We begin with an 81-residue minibinder and its target, the pilus assembly protein PilP from a Paracoccaceae bacterium.

Target sequence: MTQASSGGATPPSVAGPATQSADLSRNQPVVIGIFGPANALNAMVRLPGGRTVTVAPGEKLRGRQVLAIDDHGVILAQGGRQERLSLP

Starting design: GIIRNTVKVDGEEYLIIQTYPPGFSPEETIETAALQMRELRKMLPGVDEDLEVEMDLDGKKITFIVDSNDPDNVKVEIEDN

Structure prediction before any mutation:
């Protein structure tokens, strides 16, 4: 009957809603461009805090290796799995 | 929105994808697109052609021009459409 912890199981919501909803795009890396030869694409990524970086396959993005770049986004290593950073 | 272009430079085909991410202001979108054009220009050393790309933004046509003689200064032209 631990009713207090069930409140924490609901979706994140009202405790700071303007911060969470207003800043989501700014708090995560965003692909702002992809360019180059089709077999050697680079990606330009806007990082949280507003810095923009350009990465290529084999380089790191926030400490995670870029495994591939295609015309749909950037594929990053994540603990033996893959994560796609998609076009917005 | 997403804008996809393909250009040929010295017989090699280059892909250019520009984005308009949610939450970016129009000014921020133009700035990042201009930065992308400068970065793309760095991949094309020895190319003596101006680079020109357009986007539709907020009811306007935005044209980015990278002059081969002034690669650090991306020209931005804005037209109402």
């Amino acid at each position: 009957m631990t009713q207090a912890s069930s409140g924490g199981a609901t979706p994140p919501s009202v405790a700071g809603p303007a911060t969470q909803s207003a800043d989501l795009s700014r708090n995560q890396p965003v692909v702002i461009g992809i360019f180059g030869p089709a077999n050697a694409l680079n990606a330009m990524v806007r990082l949280p805090g507003g810095r923009t970086v350009t990465v290529a396959p084999g380089e790191k993005l926030r400490g995670r290796q870029v495994l591939a770049i295609d015309d749909h986004g950037v594929i990053l290593a994540q603990g033996g799995r893959q994560e796609r950073l998609s076009l917005p | 929105g997403i804008i996809r272009n393909t250009v040929k430079v010295d017989g090699e085909e280059y892909l250019i994808i520009q984005t308009y991410p949610p939450g970016f202001s129009p000014e921020e979108t133009i700035e990042t697109a201009a930065l992308q054009m400068r970065e793309l220009r760095k991949m094309l050393p020895g190319v003596d052609e101006d680079l020109e790309v357009e986007m539709d933004l907020d009811g306007k046509k935005i044209t980015f021009i990278v002059d081969s003689n002034d690669p650090d200064n991306v020209k931005v032209e804005i037209e109402d459409n």

Every structure and binding effect we discuss is a computed prediction, not a measurement.

The binder's second strand pairs with a target strand, with L15, I17 and T19 making backbone hydrogen bonds to target G36, I34 and I32. Its first helix covers target F35 and M44. At the edges, binder R4 and E28 form salt bridges with target D71 and R46.

## Variant 1

We try R4S/Y14F/E39V. Besides the R4 bridge, this involves Y14, on target G36 and P37, and E39, on target F35 and M44. Predicted affinity is essentially unchanged, so we keep the starting design. F14 holds both contacts, V39 keeps only target F35, and the bridge disappears. Neither that bridge nor the tyrosine hydroxyl seems essential.

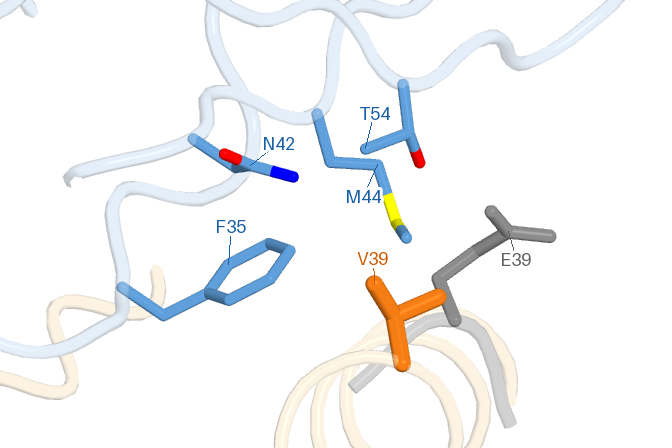
E39V beside target F35, N42, M44 and T54, with the old side chain gray, the new one orange and target residues blue. These views use one predicted model apiece and draw its polar contacts as dashes; a bond that most other predictions lack is treated as absent in the text.

## Variant 2

In I17A/F24W, the isoleucine lies against target I34, D71 and L87, and the phenylalanine against target I32 and R46. Predicted affinity decreases sharply. W24 retains its partners, but A17 keeps only its backbone bond, and binder T19 loses hydrogen bonds. Alanine probably leaves a hydrophobic gap.

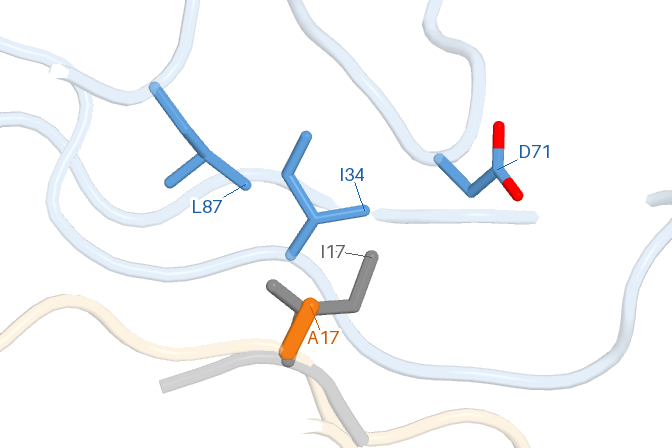
I17A with target I34, D71 and L87.

## Variant 3

R4Q/E28L/M43N replaces both bridging residues and a methionine resting on target F35 and G36. Here predicted affinity decreases. The binder shifts, both bridges go, and N43 only grazes target F35 and N42. A short polar side chain may cover that ring poorly.

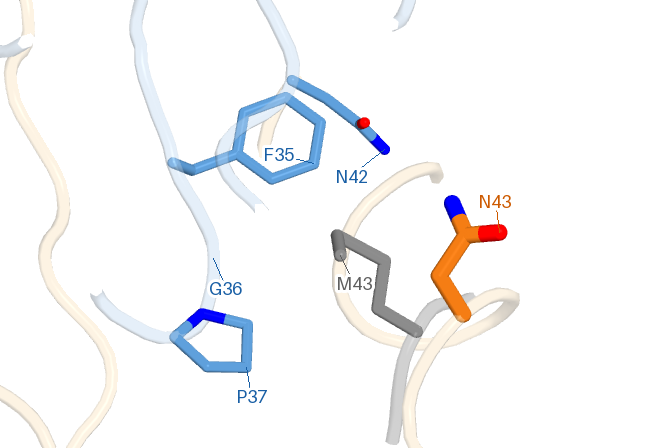
M43N with target F35, G36, P37 and N42.

## Variant 4

Next comes T19P/Q36M. T19 hydrogen-bonds to target V31 and I32 and touches P88, while Q36 lies over target G33, F35 and M44. Predicted affinity increases, making this the best design so far, and both substitutions carry forward. P19 gives up the hydrogen bonds but nestles against target I32, L87 and P88. M36 keeps the glutamine's partners. Nonpolar side chains plausibly suit these greasy surfaces, though we cannot divide the credit.

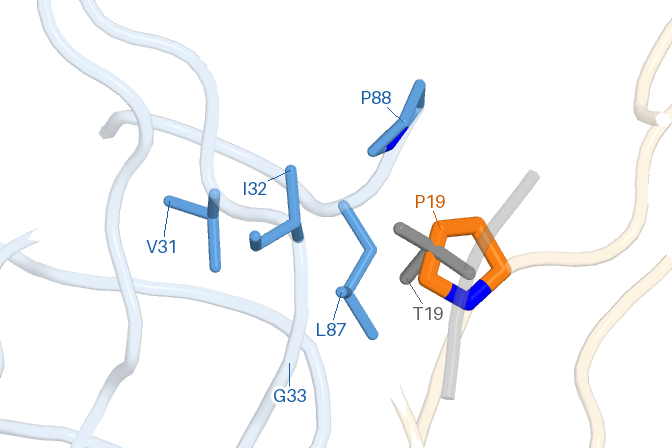
T19P with target V31, I32, G33, L87 and P88.

## Variant 5

Y14T/L40G changes the ring on target G36 and P37 and the leucine on target F35. The result is a decrease in predicted affinity. Both replacements hardly reach the target, so lost packing is the likely cost, and glycine may also loosen the helix.

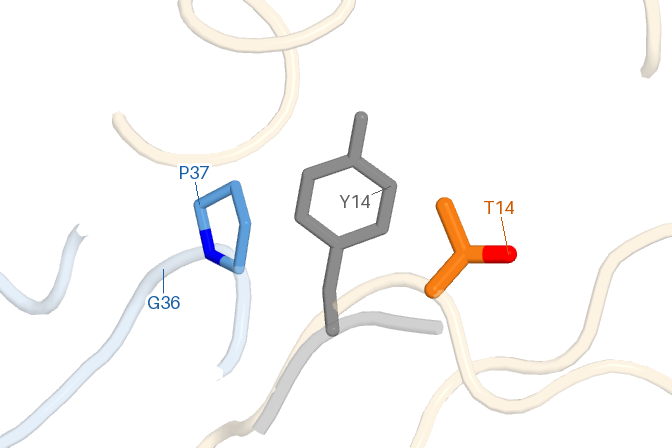
Y14T with target G36 and P37.

## Variant 6

With E13W/I16R/P19F, we replace the new proline and two peripheral residues: E13, near target P37 and A38, and I16, near target I34 and F35. Predicted affinity decreases. The binder moves, W13 meets target P37, and R16 bridges to target D71 in place of R4. F19 makes little contact, suggesting that its ring does not fit where proline sits.

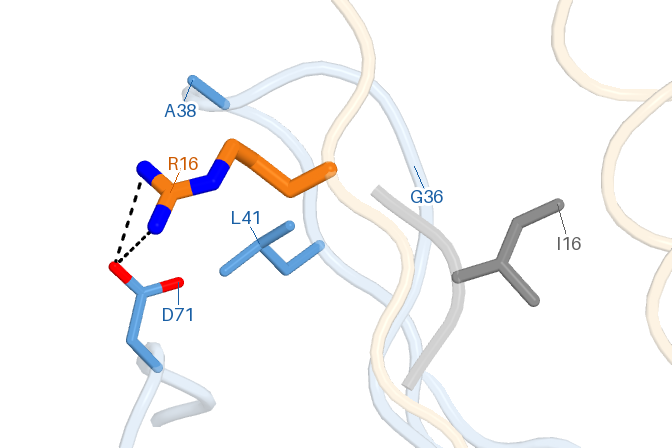
I16R with target G36, A38, L41 and D71, the old binder laid onto the new pose.

## Variant 7

T32Y/M43F alters two helix residues, T32 on target I32 and M43 on target F35 and G36. We see predicted affinity decrease. Yet Y32 adds a hydrogen bond to target R46, and F43 extends to target P37 and N42. The contacts do not explain this result.

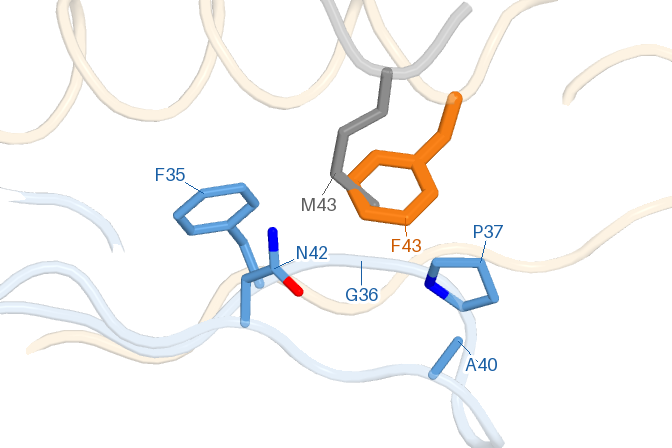
M43F with target F35, G36, P37, A40 and N42.

## Variant 8

Now consider I2F/R4K/I17F. I2 touches target L87, R4 bridges to target D71, and I17 sits on target I34 and D71. The decrease in predicted affinity is large. K4 loses the bridge, while both phenylalanines keep their partners. Since variant 1 tolerates losing that bridge, the bulky rings are likelier suspects.

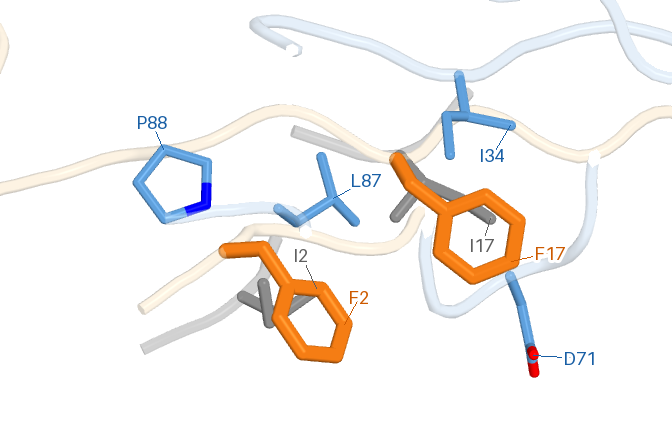
I17F and I2F with target I34, D71, L87 and P88.

## Variant 9

I16M/T32F/M36V changes the peripheral I16, the threonine on target I32, and the methionine spanning target G33, F35 and M44. Predicted affinity decreases. M16 stays peripheral and F32 keeps its partner, but V36 reaches only target F35. Valine is probably too short for this patch.

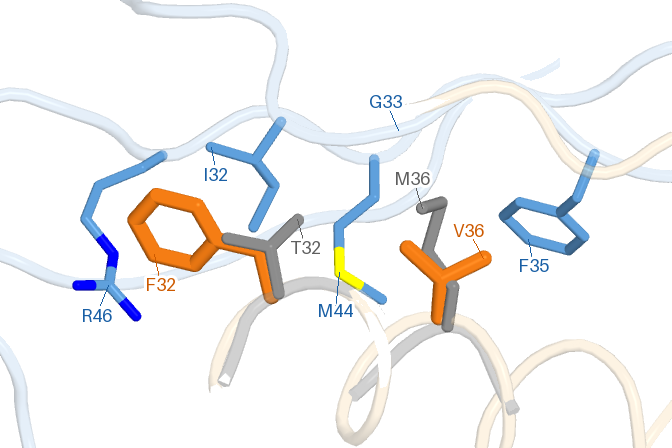
M36V and T32F with target I32, G33, F35, M44 and R46, the old binder laid onto the new pose.

## Variant 10

In E13M/I17V, E13 skims target P37 and A38, and I17 rests on target I34 and D71. This pair decreases predicted affinity. M13 remains marginal, while V17 keeps the backbone bond but trades its packing partners for target L87. Even one carbon less may matter here.

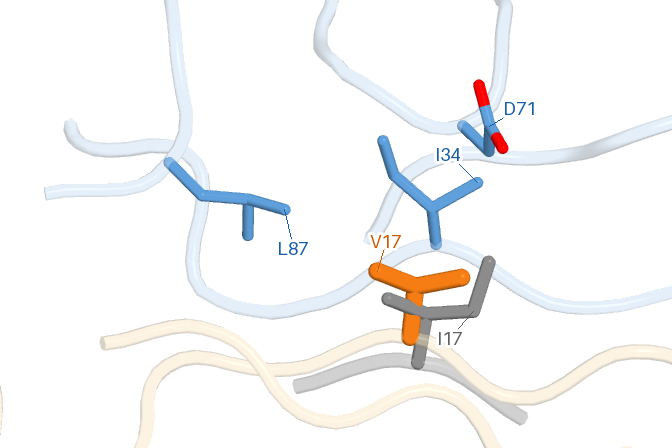
I17V with target I34, D71 and L87.

## Variant 11

L35I/M36F replaces neighbors that both touch target M44, with M36 also covering target G33 and F35. Predicted affinity decreases substantially. The binder shifts, and its I35 loses target M44, although F36 keeps its partners and adds target I32. The branched isoleucine or the rigid ring may keep the helix from seating properly.

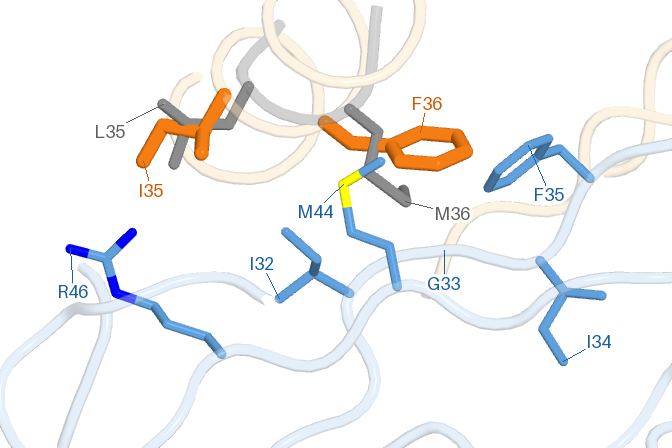
M36F and L35I with target I32, G33, I34, F35, M44 and R46, the old binder laid onto the new pose.

## Variant 12

L15K/I17A changes two strand-pairing residues, L15 on target A38 and L41, and I17 on target I34 and D71. There is a steep decrease in predicted affinity. Both backbone bonds survive, and K15 takes over the bridge to target D71 from R4. A17 again loses its packing, which points to the same gap as in variant 2.

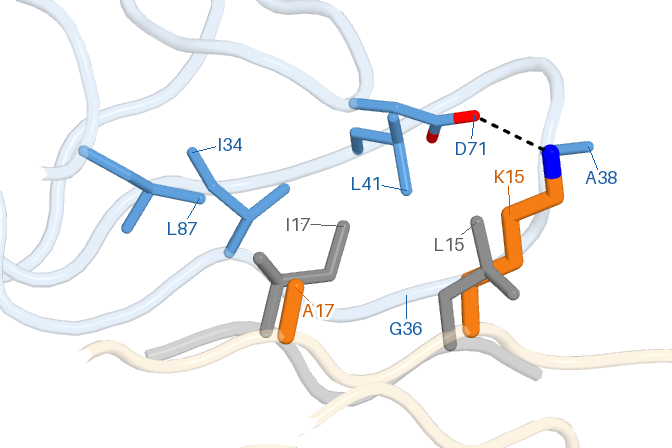
L15K and I17A with target I34, G36, A38, L41, D71 and L87, the old binder laid onto the new pose.

## Variant 13

We turn to L15S/I16F/F24Y. L15 touches target A38 and L41, I16 skims target I34 and F35, and F24 by now has no stable contact. Predicted affinity increases, and all three substitutions join the best design so far. S15 keeps just its backbone bond to target G36, F16 settles against target F35, and Y24 brushes target P88. The new ring-to-ring contact is a plausible cause, though it is never tested alone.

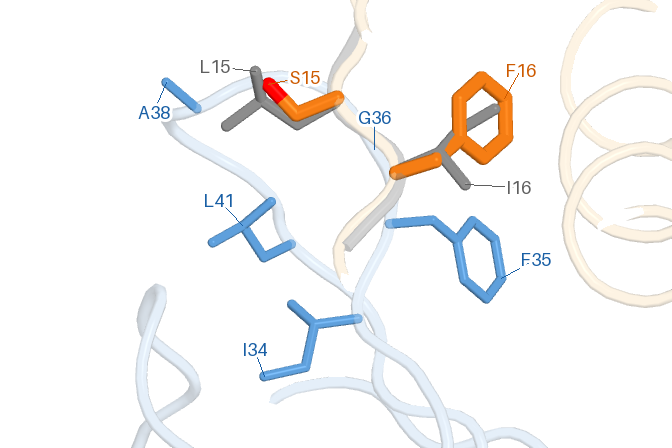
L15S and I16F with target I34, F35, G36, A38 and L41.

## Variant 14

T6K/T32I changes one threonine with no lasting target contact and another that touches target I32. Predicted affinity decreases. K6 finds no partner and the isoleucine keeps the same one, leaving no evident explanation.

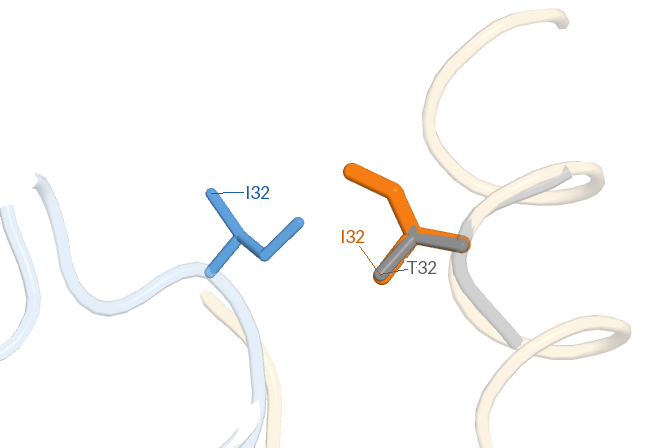
T32I with target I32, the old binder laid onto the new pose.

## Variant 15

I2L/T32I alters the residues on target L87 and I32, respectively. Again, predicted affinity decreases. Both contacts persist, but binder P19 loses touch with target I32, perhaps because packing around that residue is disturbed.

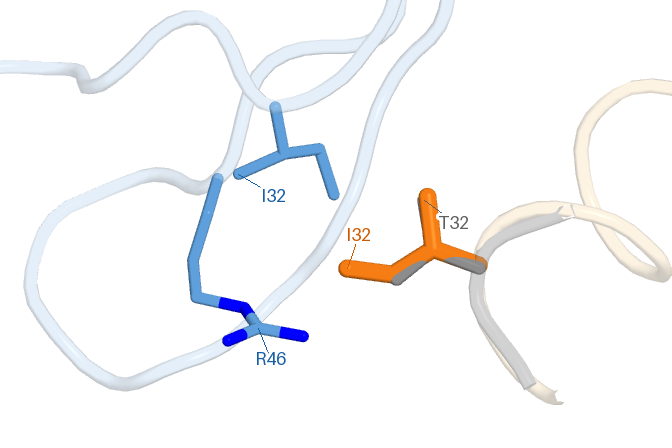
T32I with target I32 and R46.

## Variant 16

In E12I/E27A/T32I, E12 grazes target P37 and N39, E27 has no stable contact, and T32 touches target I32. Predicted affinity decreases here too. The replacements add no contacts, and binder I2 loses target L87. T32I is common to three decreases, which implicates it without isolating it.

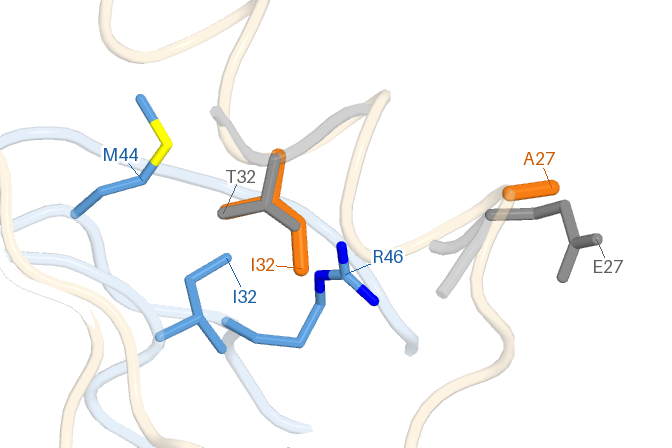
T32I and E27A with target I32, M44 and R46.

## Variant 17

T32R/M36Y replaces the threonine on target I32 and the methionine over target G33, F35 and M44. Predicted affinity decreases markedly. R32 has no stable partner, and Y36 hydrogen-bonds to the backbone of target I32 but packs only against M44. One polar bond apparently cannot replace that lost nonpolar coverage.

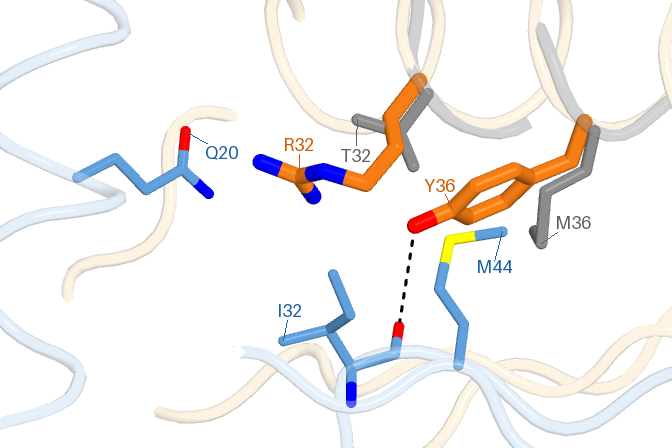
M36Y and T32R with target Q20, I32 and M44, the old binder laid onto the new pose.

## What this target wants

The best design overall is variant 13, carrying L15S/I16F/T19P/F24Y/Q36M. Its interface is modelled with confidence, and its predicted affinity is far above that of the start.

Final design: GIIRNTVKVDGEEYSFIQPYPPGYSPEETIETAALMMRELRKMLPGVDEDLEVEMDLDGKKITFIVDSNDPDNVKVEIEDN

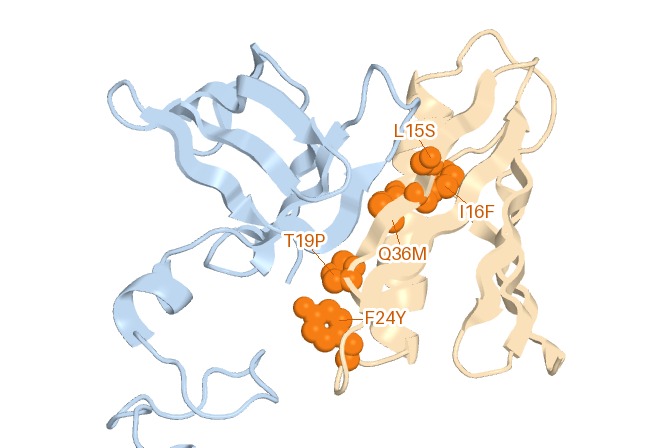
The final complex, with the target pale blue, the binder pale orange and side chains that differ from the start as orange spheres.

The predictions favor a binder strand that pairs through positions 15 and 17 with target G36 and I34, surrounded by well-fitted nonpolar side chains. On that strand, they favor an aromatic at 14 over target P37, phenylalanine at 16 against target F35, isoleucine at 17 on target I34, and proline at 19 among target I32, L87 and P88. Serine suffices at 15.

On the helix, they favor a small threonine at 32 and a long, flexible methionine at 36, with binder L35 on target M44 and binder L40 and M43 on target F35.

Since substitutions always come in groups, the warnings are inferences: avoid shrinking or enlarging I17, putting larger side chains at 32, or using valine or aromatics at 36. The salt bridge to target D71 appears optional, and new polar bonds do not seem to make up for lost packing.